Reading a nanobody interface on thioredoxin domain-containing protein 17

A serine near the end of a helix anchors this site on thioredoxin domain-containing protein 17 from lice (Phthiraptera), meeting two of the starting nanobody's binding loops. All structures and binding effects described here come from computation, not experiment.

Target: MVTEVHVDGYDALNELLHSLNPETKLVLYFAGQVNDKGENWCPDCQAAEPIVKEVLEECSKKNFTFIHVSVGSREEWKDPNCKFRTDERFKLTSVPTLIKFHSVERLNDIECQDKENIRMLFEDL

Starting nanobody: DVQLVESGGGLVQPGGSLRLSCAASESSFSIYAMAWYRQGPGEQRELVAVIMRGGLTSYADSVKGRFTISRDNAKNMVYLLMSNLRPEDTAVYYCNRLGYEPWGQGTQVTVSS

Backbone model:
């Protein structure tokens, strides 16, 4: 079973990470904030969302935690001092980004729009 | 070994309320995020709510504004207050450490008129 958790912003993500069992198999998905209509200000995030969701549905027999992280508004994301960009654990340069946490494996915004890239990222989970 | 015991389920009419409880057997409970999951008839188990060590919470969209997760770390207890219940909330409810073994037996919630 894949456990999907949604957190908004850096502080919420940091608190969740401090609350996890150290043995947790963890994937982080960073994306722009969605409005009340479900629309993402980030076009690549809007395109990637259904693709990521489809691959997650294929993972019903796997056992990992998937954290959907909202990086906030476009203005917050574009700030070069955005903590998601500066934190050594993340060092984001684009959204969406998928990171297999405690691993060097990650997918950038374009790579997150390819179902096979996501399947390969999740293969050994 | 951690044992998780869910309770507080039952039969309730639409619009009603229930409070679920989860008791954990180990004091290490207080250092982890805890969650409620549910599994409807013929469905996969799904996350309902998470409460982090420091009290920050996250909810599934289907229950936002209706369900409240809380914890009492001194008693090793997690609660789920369910309000404005709907037939689609009918499920077995489980408390867990974000999908880790062990799972409890769960508590049945049935929402029916």
């Amino acid at each position: 079973m894949v456990t999907e958790v949604h957190v908004d912003g850096y502080d919420a993500l940091n608190e969740l990470l401090h609350s996890l069992n150290p043995e947790t198999k963890l994937v982080l998905y960073f994306a722009g904030q969605v409005n009340d209509k479900g629309e993402n200000w980030c076009p690549d995030c809007q395109a990637a969302e259904p693709i990521v969701k489809e691959v997650l549905e294929e993972c019903s027999k796997k056992n990992f935690t998937f954290i959907h992280v909202s990086v906030g508004s476009r203005e917050e994301w574009k700030d070069p001092n955005c903590k998601f960009r500066t934190d050594e654990r993340f060092k984001l340069t684009s959204v969406p980004t998928l990171i297999k946490f405690h691993s060097v494996e990650r997918l950038n915004d374009i790579e997150c729009q390819d179902k096979e890239n996501i399947r390969m990222l999740f293969e050994d989970l | 070994d951690v044992q998780l015991v869910e309770s507080g389920g039952g039969l309730v009419q639409p619009g009603g309320s229930l409070r679920l409880s989860c008791a954990a057997s180990e004091s290490s409970f207080s250092i982890y995020a805890m969650a409620w999951y549910r599994q409807g008839p013929g469905e996969q188990r799904e996350l309902v709510a998470v409460i982090m060590r420091g009290g920050l919470t996250s909810y599934a969209d289907s229950v936002k504004g209706r369900f409240t997760i809380s914890r009492d770390n001194a008693k090793n207890m997690v609660y789920l207050l369910m309000s404005n219940l709907r037939p689609e909330d009918t499920a077995v409810y489980y408390c867990n450490r974000l999908g880790y073994e062990p799972w409890g037996q769960g508590t049945q919630v049935t929402v029916s008129s």

Numbering is sequential along each chain, with no antibody scheme. The binder's CDR1 and CDR2 loops meet at that serine, target Ser19, while its framework covers target Met1 and Thr3. Each mutant alters the binder and is compared with the baseline, the best design so far.

Would R53K+G99K hurt how this binder sticks to the target?

Result: Yes, it is predicted to hurt. In the baseline, binder Arg53 rests against target Ser19 and hydrogen-bonds to it through the backbone, while Gly99 in CDR3 grazes target Thr3 and Asn63. The mutant has no reliable modelled placement, so neither lysine can be singled out. The baseline stays.

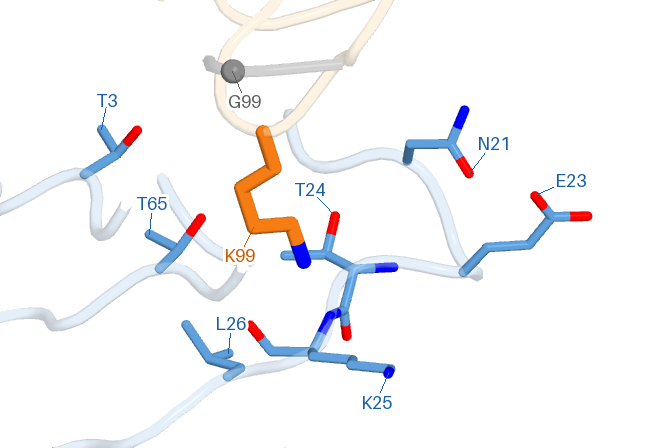
G99K laid onto the earlier design's pose near target Thr3, Asn21 and Thr65, with the old side chain gray, the new one orange and target residues blue. In every panel, a dashed line is a polar contact in that particular model; the description keeps to bonds found in a majority of the models.

Is G99N expected to make binding stronger or weaker?

Result: Stronger, by prediction. Where glycine hardly reached the target, binder Asn99 hydrogen-bonds to target Asn63. A modest amide side chain probably bridges the gap to this polar partner. G99N enters the baseline.

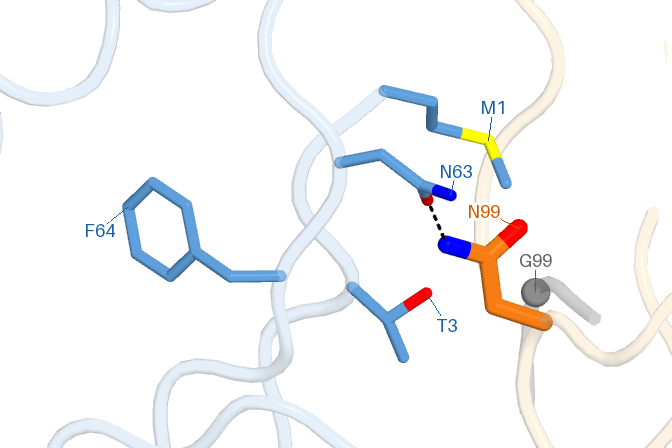
G99N with target Met1, Thr3, Asn63 and Phe64.

Is the A33I mutant likely to gain or lose affinity?

Result: It is likely to lose a great deal. Binder Ala33 in CDR1 sits against target Ser19, and their backbones share a hydrogen bond. With isoleucine, no dependable complex emerges. So close an approach may leave no room for a branched side chain. Ala33 stays.

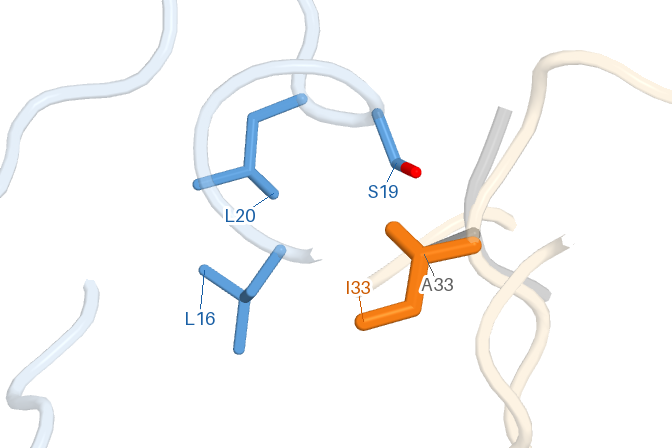
A33I with target Leu16, Ser19 and Leu20.

Is A33T+R53D tolerated without loss of affinity?

Result: No, predicted affinity falls sharply. Both original residues hold target Ser19, and in this baseline binder Arg53 also hydrogen-bonds to the backbone of target His18. The mutant's placement is uncertain. Threonine may crowd the helix, or aspartate may be repelled by nearby target Glu15. Neither is kept.

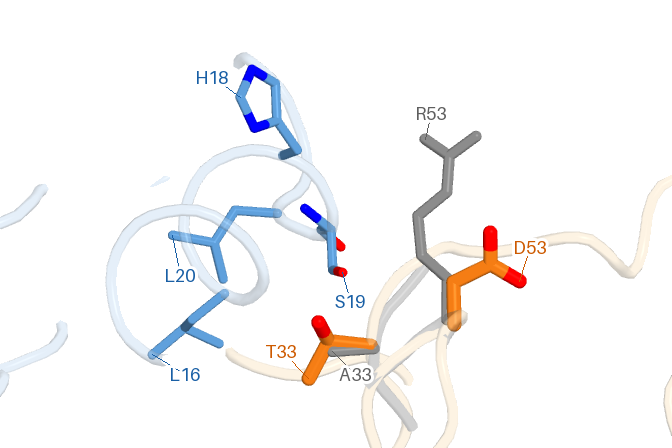
A33T+R53D laid onto the earlier design's pose beside target Leu16, His18, Ser19 and Leu20.

Does A33H+R53K sacrifice binding strength?

Result: Yes, much of the predicted strength is sacrificed. The same contacts with target His18 and Ser19 are at stake, and again no trustworthy complex forms. Lysine preserves the charge, but histidine far outsizes alanine. Crowding at binder position 33 would fit all three replacements there, though only isoleucine is tested alone. The baseline holds.

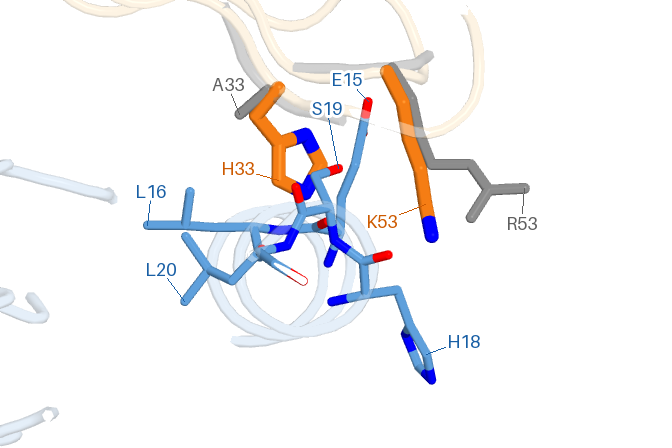
A33H+R53K laid onto the earlier design's pose beside target Glu15, His18 and Ser19.

Does Y32P+L56I damage binding to the target?

Result: It does; predicted binding suffers badly. In the baseline, binder Tyr32 leans on target Asn21, and Leu56 in CDR2 covers target Ala12 and Glu15. The mutant cannot be placed with confidence. Proline could distort the backbone beside binder Ala33, although isoleucine's different branching may also matter. Both are dropped.

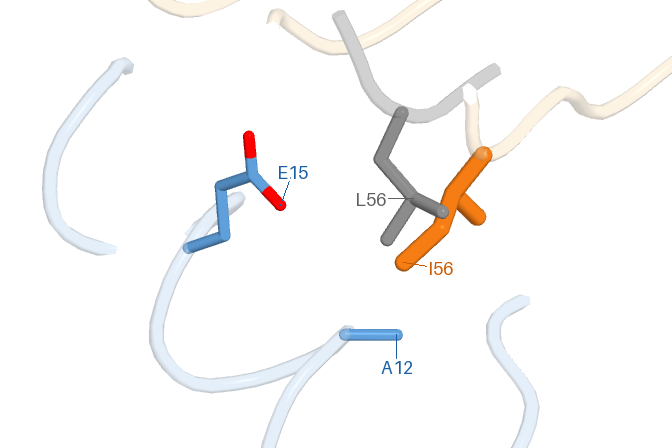
L56I with target Ala12 and Glu15.

Would M52T+Y100L hurt the binder's hold on the target?

Result: No, it should help greatly. Binder Met52 lies against target Glu15 and Leu16; threonine keeps those contacts, reaches target Ser19 and adds a hydrogen bond to Glu15. In CDR3, leucine touches target Asn21 as tyrosine does. Threonine's hydroxyl and methyl plausibly suit this partly polar helix face, but the credit cannot be divided. Both join the baseline.

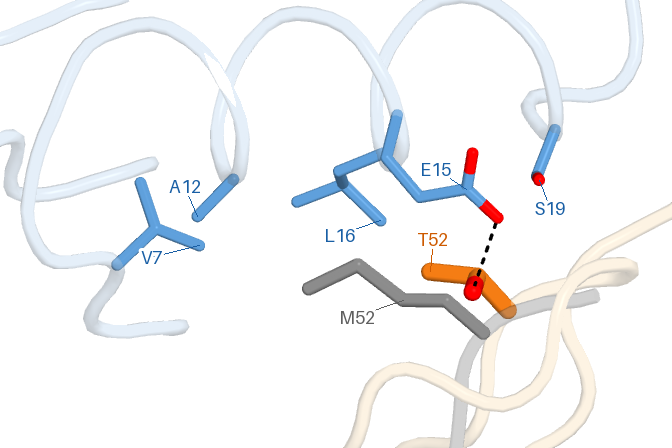
M52T with target Ala12, Glu15, Leu16 and Ser19.

Which word fits the L100K mutant's predicted binding: stronger or weaker?

Result: Weaker. Binder position 100 trades its packing against target Asn21 for a salt bridge with target Glu23, and binder Thr52 loses touch with target Ser19. A charge pair that competes with water may not repay the lost packing. Leu100 stays.

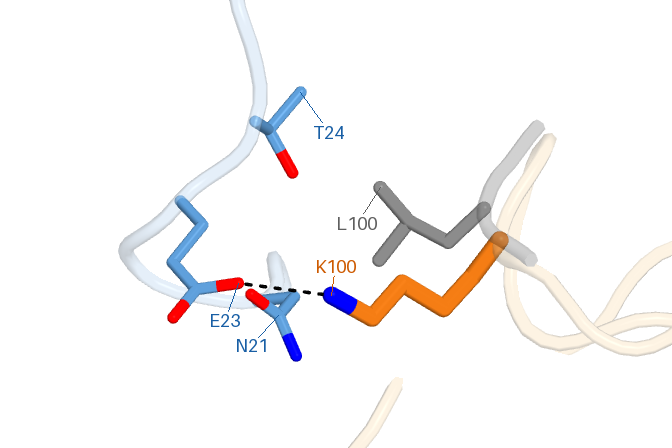
L100K with target Asn21, Glu23 and Thr24.

Is T52L likely to gain or lose affinity for the target?

Result: A large loss is likely. Leucine still touches target Glu15, Leu16 and Ser19, but cannot make threonine's hydrogen bond to Glu15. Binder Leu56 also loses its contact with Glu15, and binder Ser58 its bond to the backbone of target His6. The extra bulk may displace CDR2. Thr52 stays.

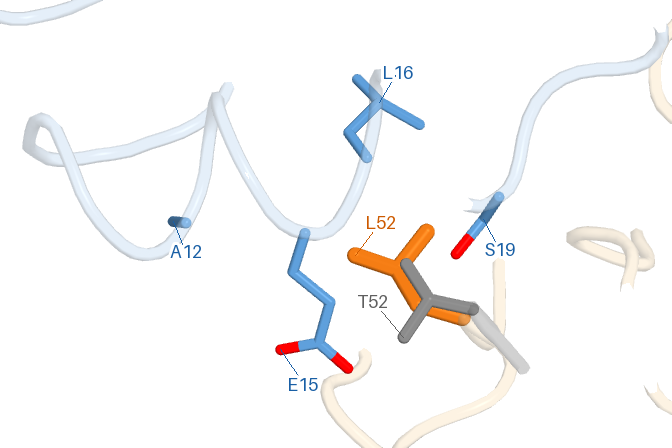
T52L with target Ala12, Glu15, Leu16 and Ser19.

Is I31R+S58I tolerated without loss of affinity?

Result: Yes, and predicted affinity even improves. Binder position 31 only brushes target His18 and Ser19, before and after. Position 58 gives up its hydrogen bond to the target His6 backbone and instead nestles against target Val5. That hydrophobic match is a plausible source of the gain, though it is not isolated. Both are carried forward.

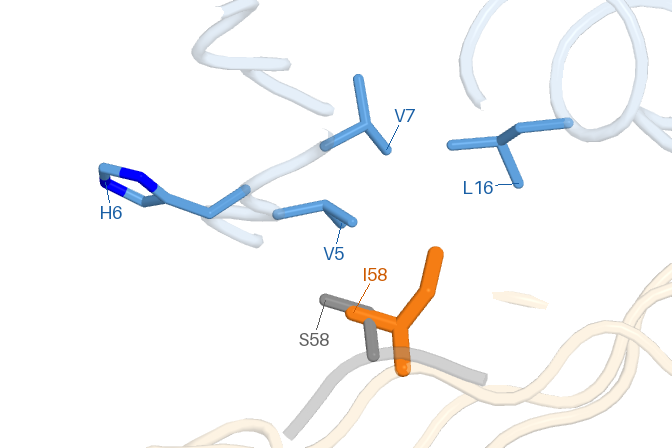
S58I with target Val5, His6, Val7 and Leu16.

Does I58H+N99L sacrifice binding strength?

Result: Yes, heavily, according to the prediction. In the baseline, binder Ile58 covers target Val5, while Asn99 touches target Thr3 and hydrogen-bonds to target Asn63 and the Met1 backbone. The mutant yields no reliable placement. Leucine's side chain cannot supply those bonds, and histidine is a more polar partner for valine, so either could be responsible. Neither is kept.

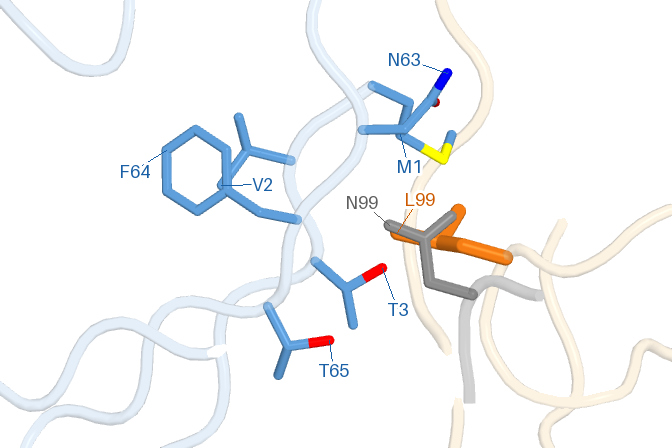
N99L with target Met1, Thr3, Asn63 and Thr65.

Does R53H+L98S damage binding?

Result: It does; computed binding is far weaker. Binder His53 keeps the backbone bond to target Ser19, adds another hydrogen bond to it, and packs against it and target His18. Position 98 in CDR3 touches the target only lightly either way. Elsewhere, binder Tyr37 loses its hydrogen bond to target Thr3, and Leu100 its contact with target Glu23. Leu98 may support the surrounding interface, though this remains an inference. The baseline stands.

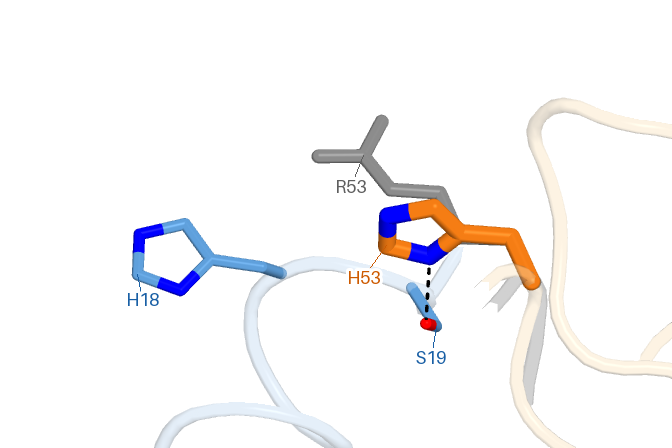
R53H with target His18 and Ser19.

Would G54Q+I58K hurt how the binder sticks?

Result: Yes, it is predicted to hurt severely. Binder Gly54's backbone hydrogen bond to target Glu15 gives way to glutamine packing, while binder Leu56 gains a backbone bond to Glu15. Lys58 bonds to the target His6 backbone, as serine once did, but gives up the packing on target Val5. The new bonds apparently fail to offset the losses. Both substitutions are dropped.

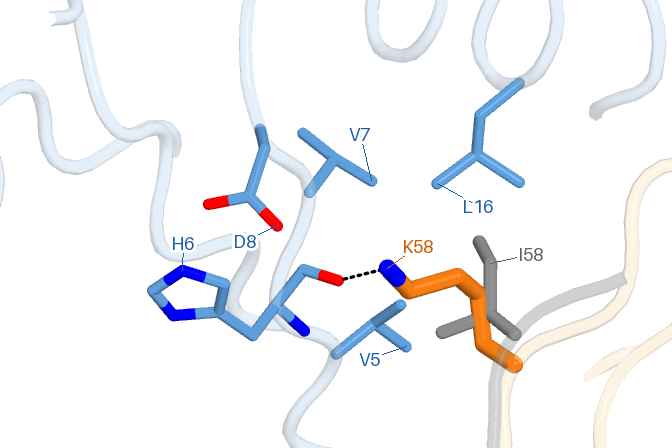
I58K with target Val5, His6 and Val7.

Is the G54S mutant expected to bind more strongly or more weakly?

Result: Neither; the predictions are about equal. Binder Ser54 hydrogen-bonds to target Glu15 in place of glycine's backbone bond, seemingly an even exchange. Gly54 stays in the baseline.

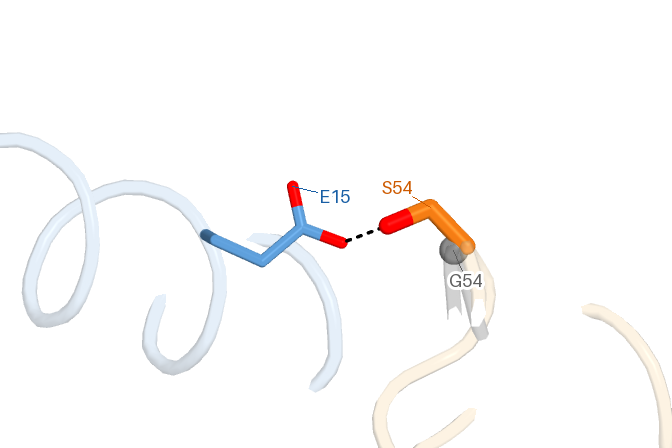
G54S with target Glu15.

Is Y32N+R53Y likely to gain or lose affinity?

Result: Likely neither; affinity probably holds. Binder position 32 exchanges packing across target Leu20, Asn21 and Pro22 for a hydrogen bond to Asn21, and binder Ala33 gains a backbone hydrogen bond to target Ser19. Tyr53 keeps the backbone bond to Ser19, which suggests that this contact does not depend on arginine. The baseline is unchanged.

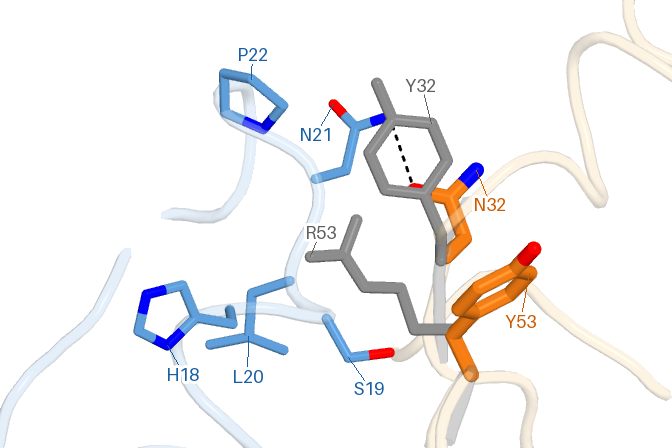
Y32N+R53Y with target Ser19, Leu20, Asn21 and Pro22.

Is T52R+R97I tolerated without loss of affinity?

Result: No, the predicted loss is large. Binder Thr52 fits against target Glu15, Leu16 and Ser19, whereas Arg97 in CDR3 just skims target Asn21 and Glu23. The mutant has no dependable placement. Arginine could in principle pair with Glu15 but may be too bulky at position 52, and the removal of Arg97 may also contribute. Neither is kept.

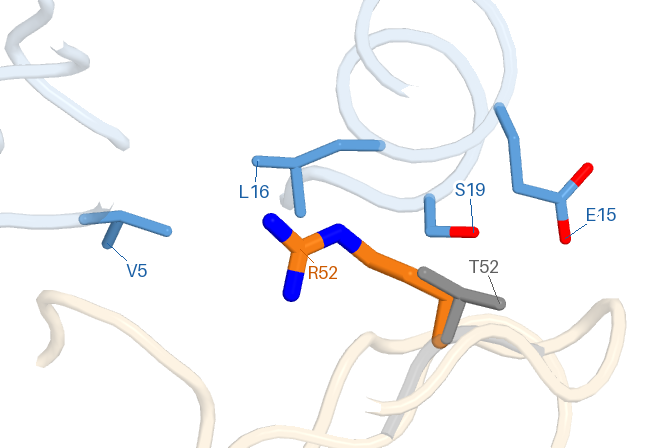
T52R laid onto the earlier design's pose near target Val5, Glu15, Leu16 and Ser19.

The best design overall carries I31R+M52T+S58I+G99N+Y100L. It is predicted to bind far better than the start, with a confidently modelled interface.

Final nanobody: DVQLVESGGGLVQPGGSLRLSCAASESSFSRYAMAWYRQGPGEQRELVAVITRGGLTIYADSVKGRFTISRDNAKNMVYLLMSNLRPEDTAVYYCNRLNLEPWGQGTQVTVSS

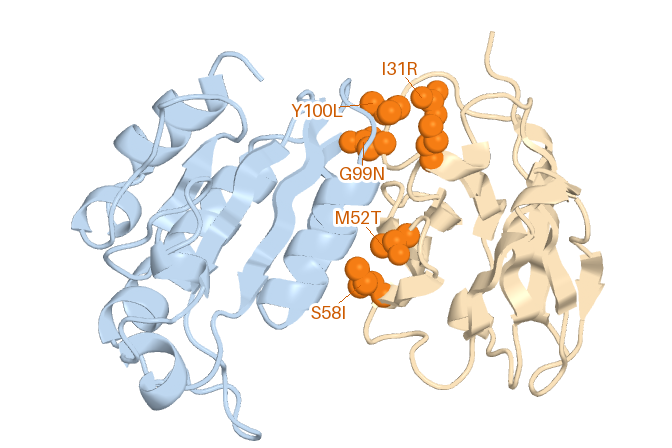
The whole final complex, with the target pale blue, the binder pale orange and side chains that differ from the start as orange spheres.

The predictions favor a close fit to the target helix from Glu15 to Ser19. Binder positions 33, 53 and 54 supply backbone hydrogen bonds there, with tiny alanine favored at 33 and glycine or serine at 54. Position 52 does best with compact, hydrogen-bonding threonine, and Leu56 covers target Ala12 and Glu15.

Around that helix, the favored designs place hydrophobic isoleucine at binder position 58 against target Val5, polar asparagine at 99 toward target Asn63 and Met1, and leucine at 100 against target Asn21 and Glu23. They keep Leu98 and the framework contacts of binder Tyr37, Arg45, Leu47 and Trp103 around target Met1 and Thr3. Positions 32 and 53 accept at least one alternative pairing.

The predictions argue against bulk at binder positions 33 and 52, and against trading away packing at 100, and probably 58, for a lysine's polar contact. On this surface, a new hydrogen bond or salt bridge appears worthwhile only when the neighboring contacts survive it.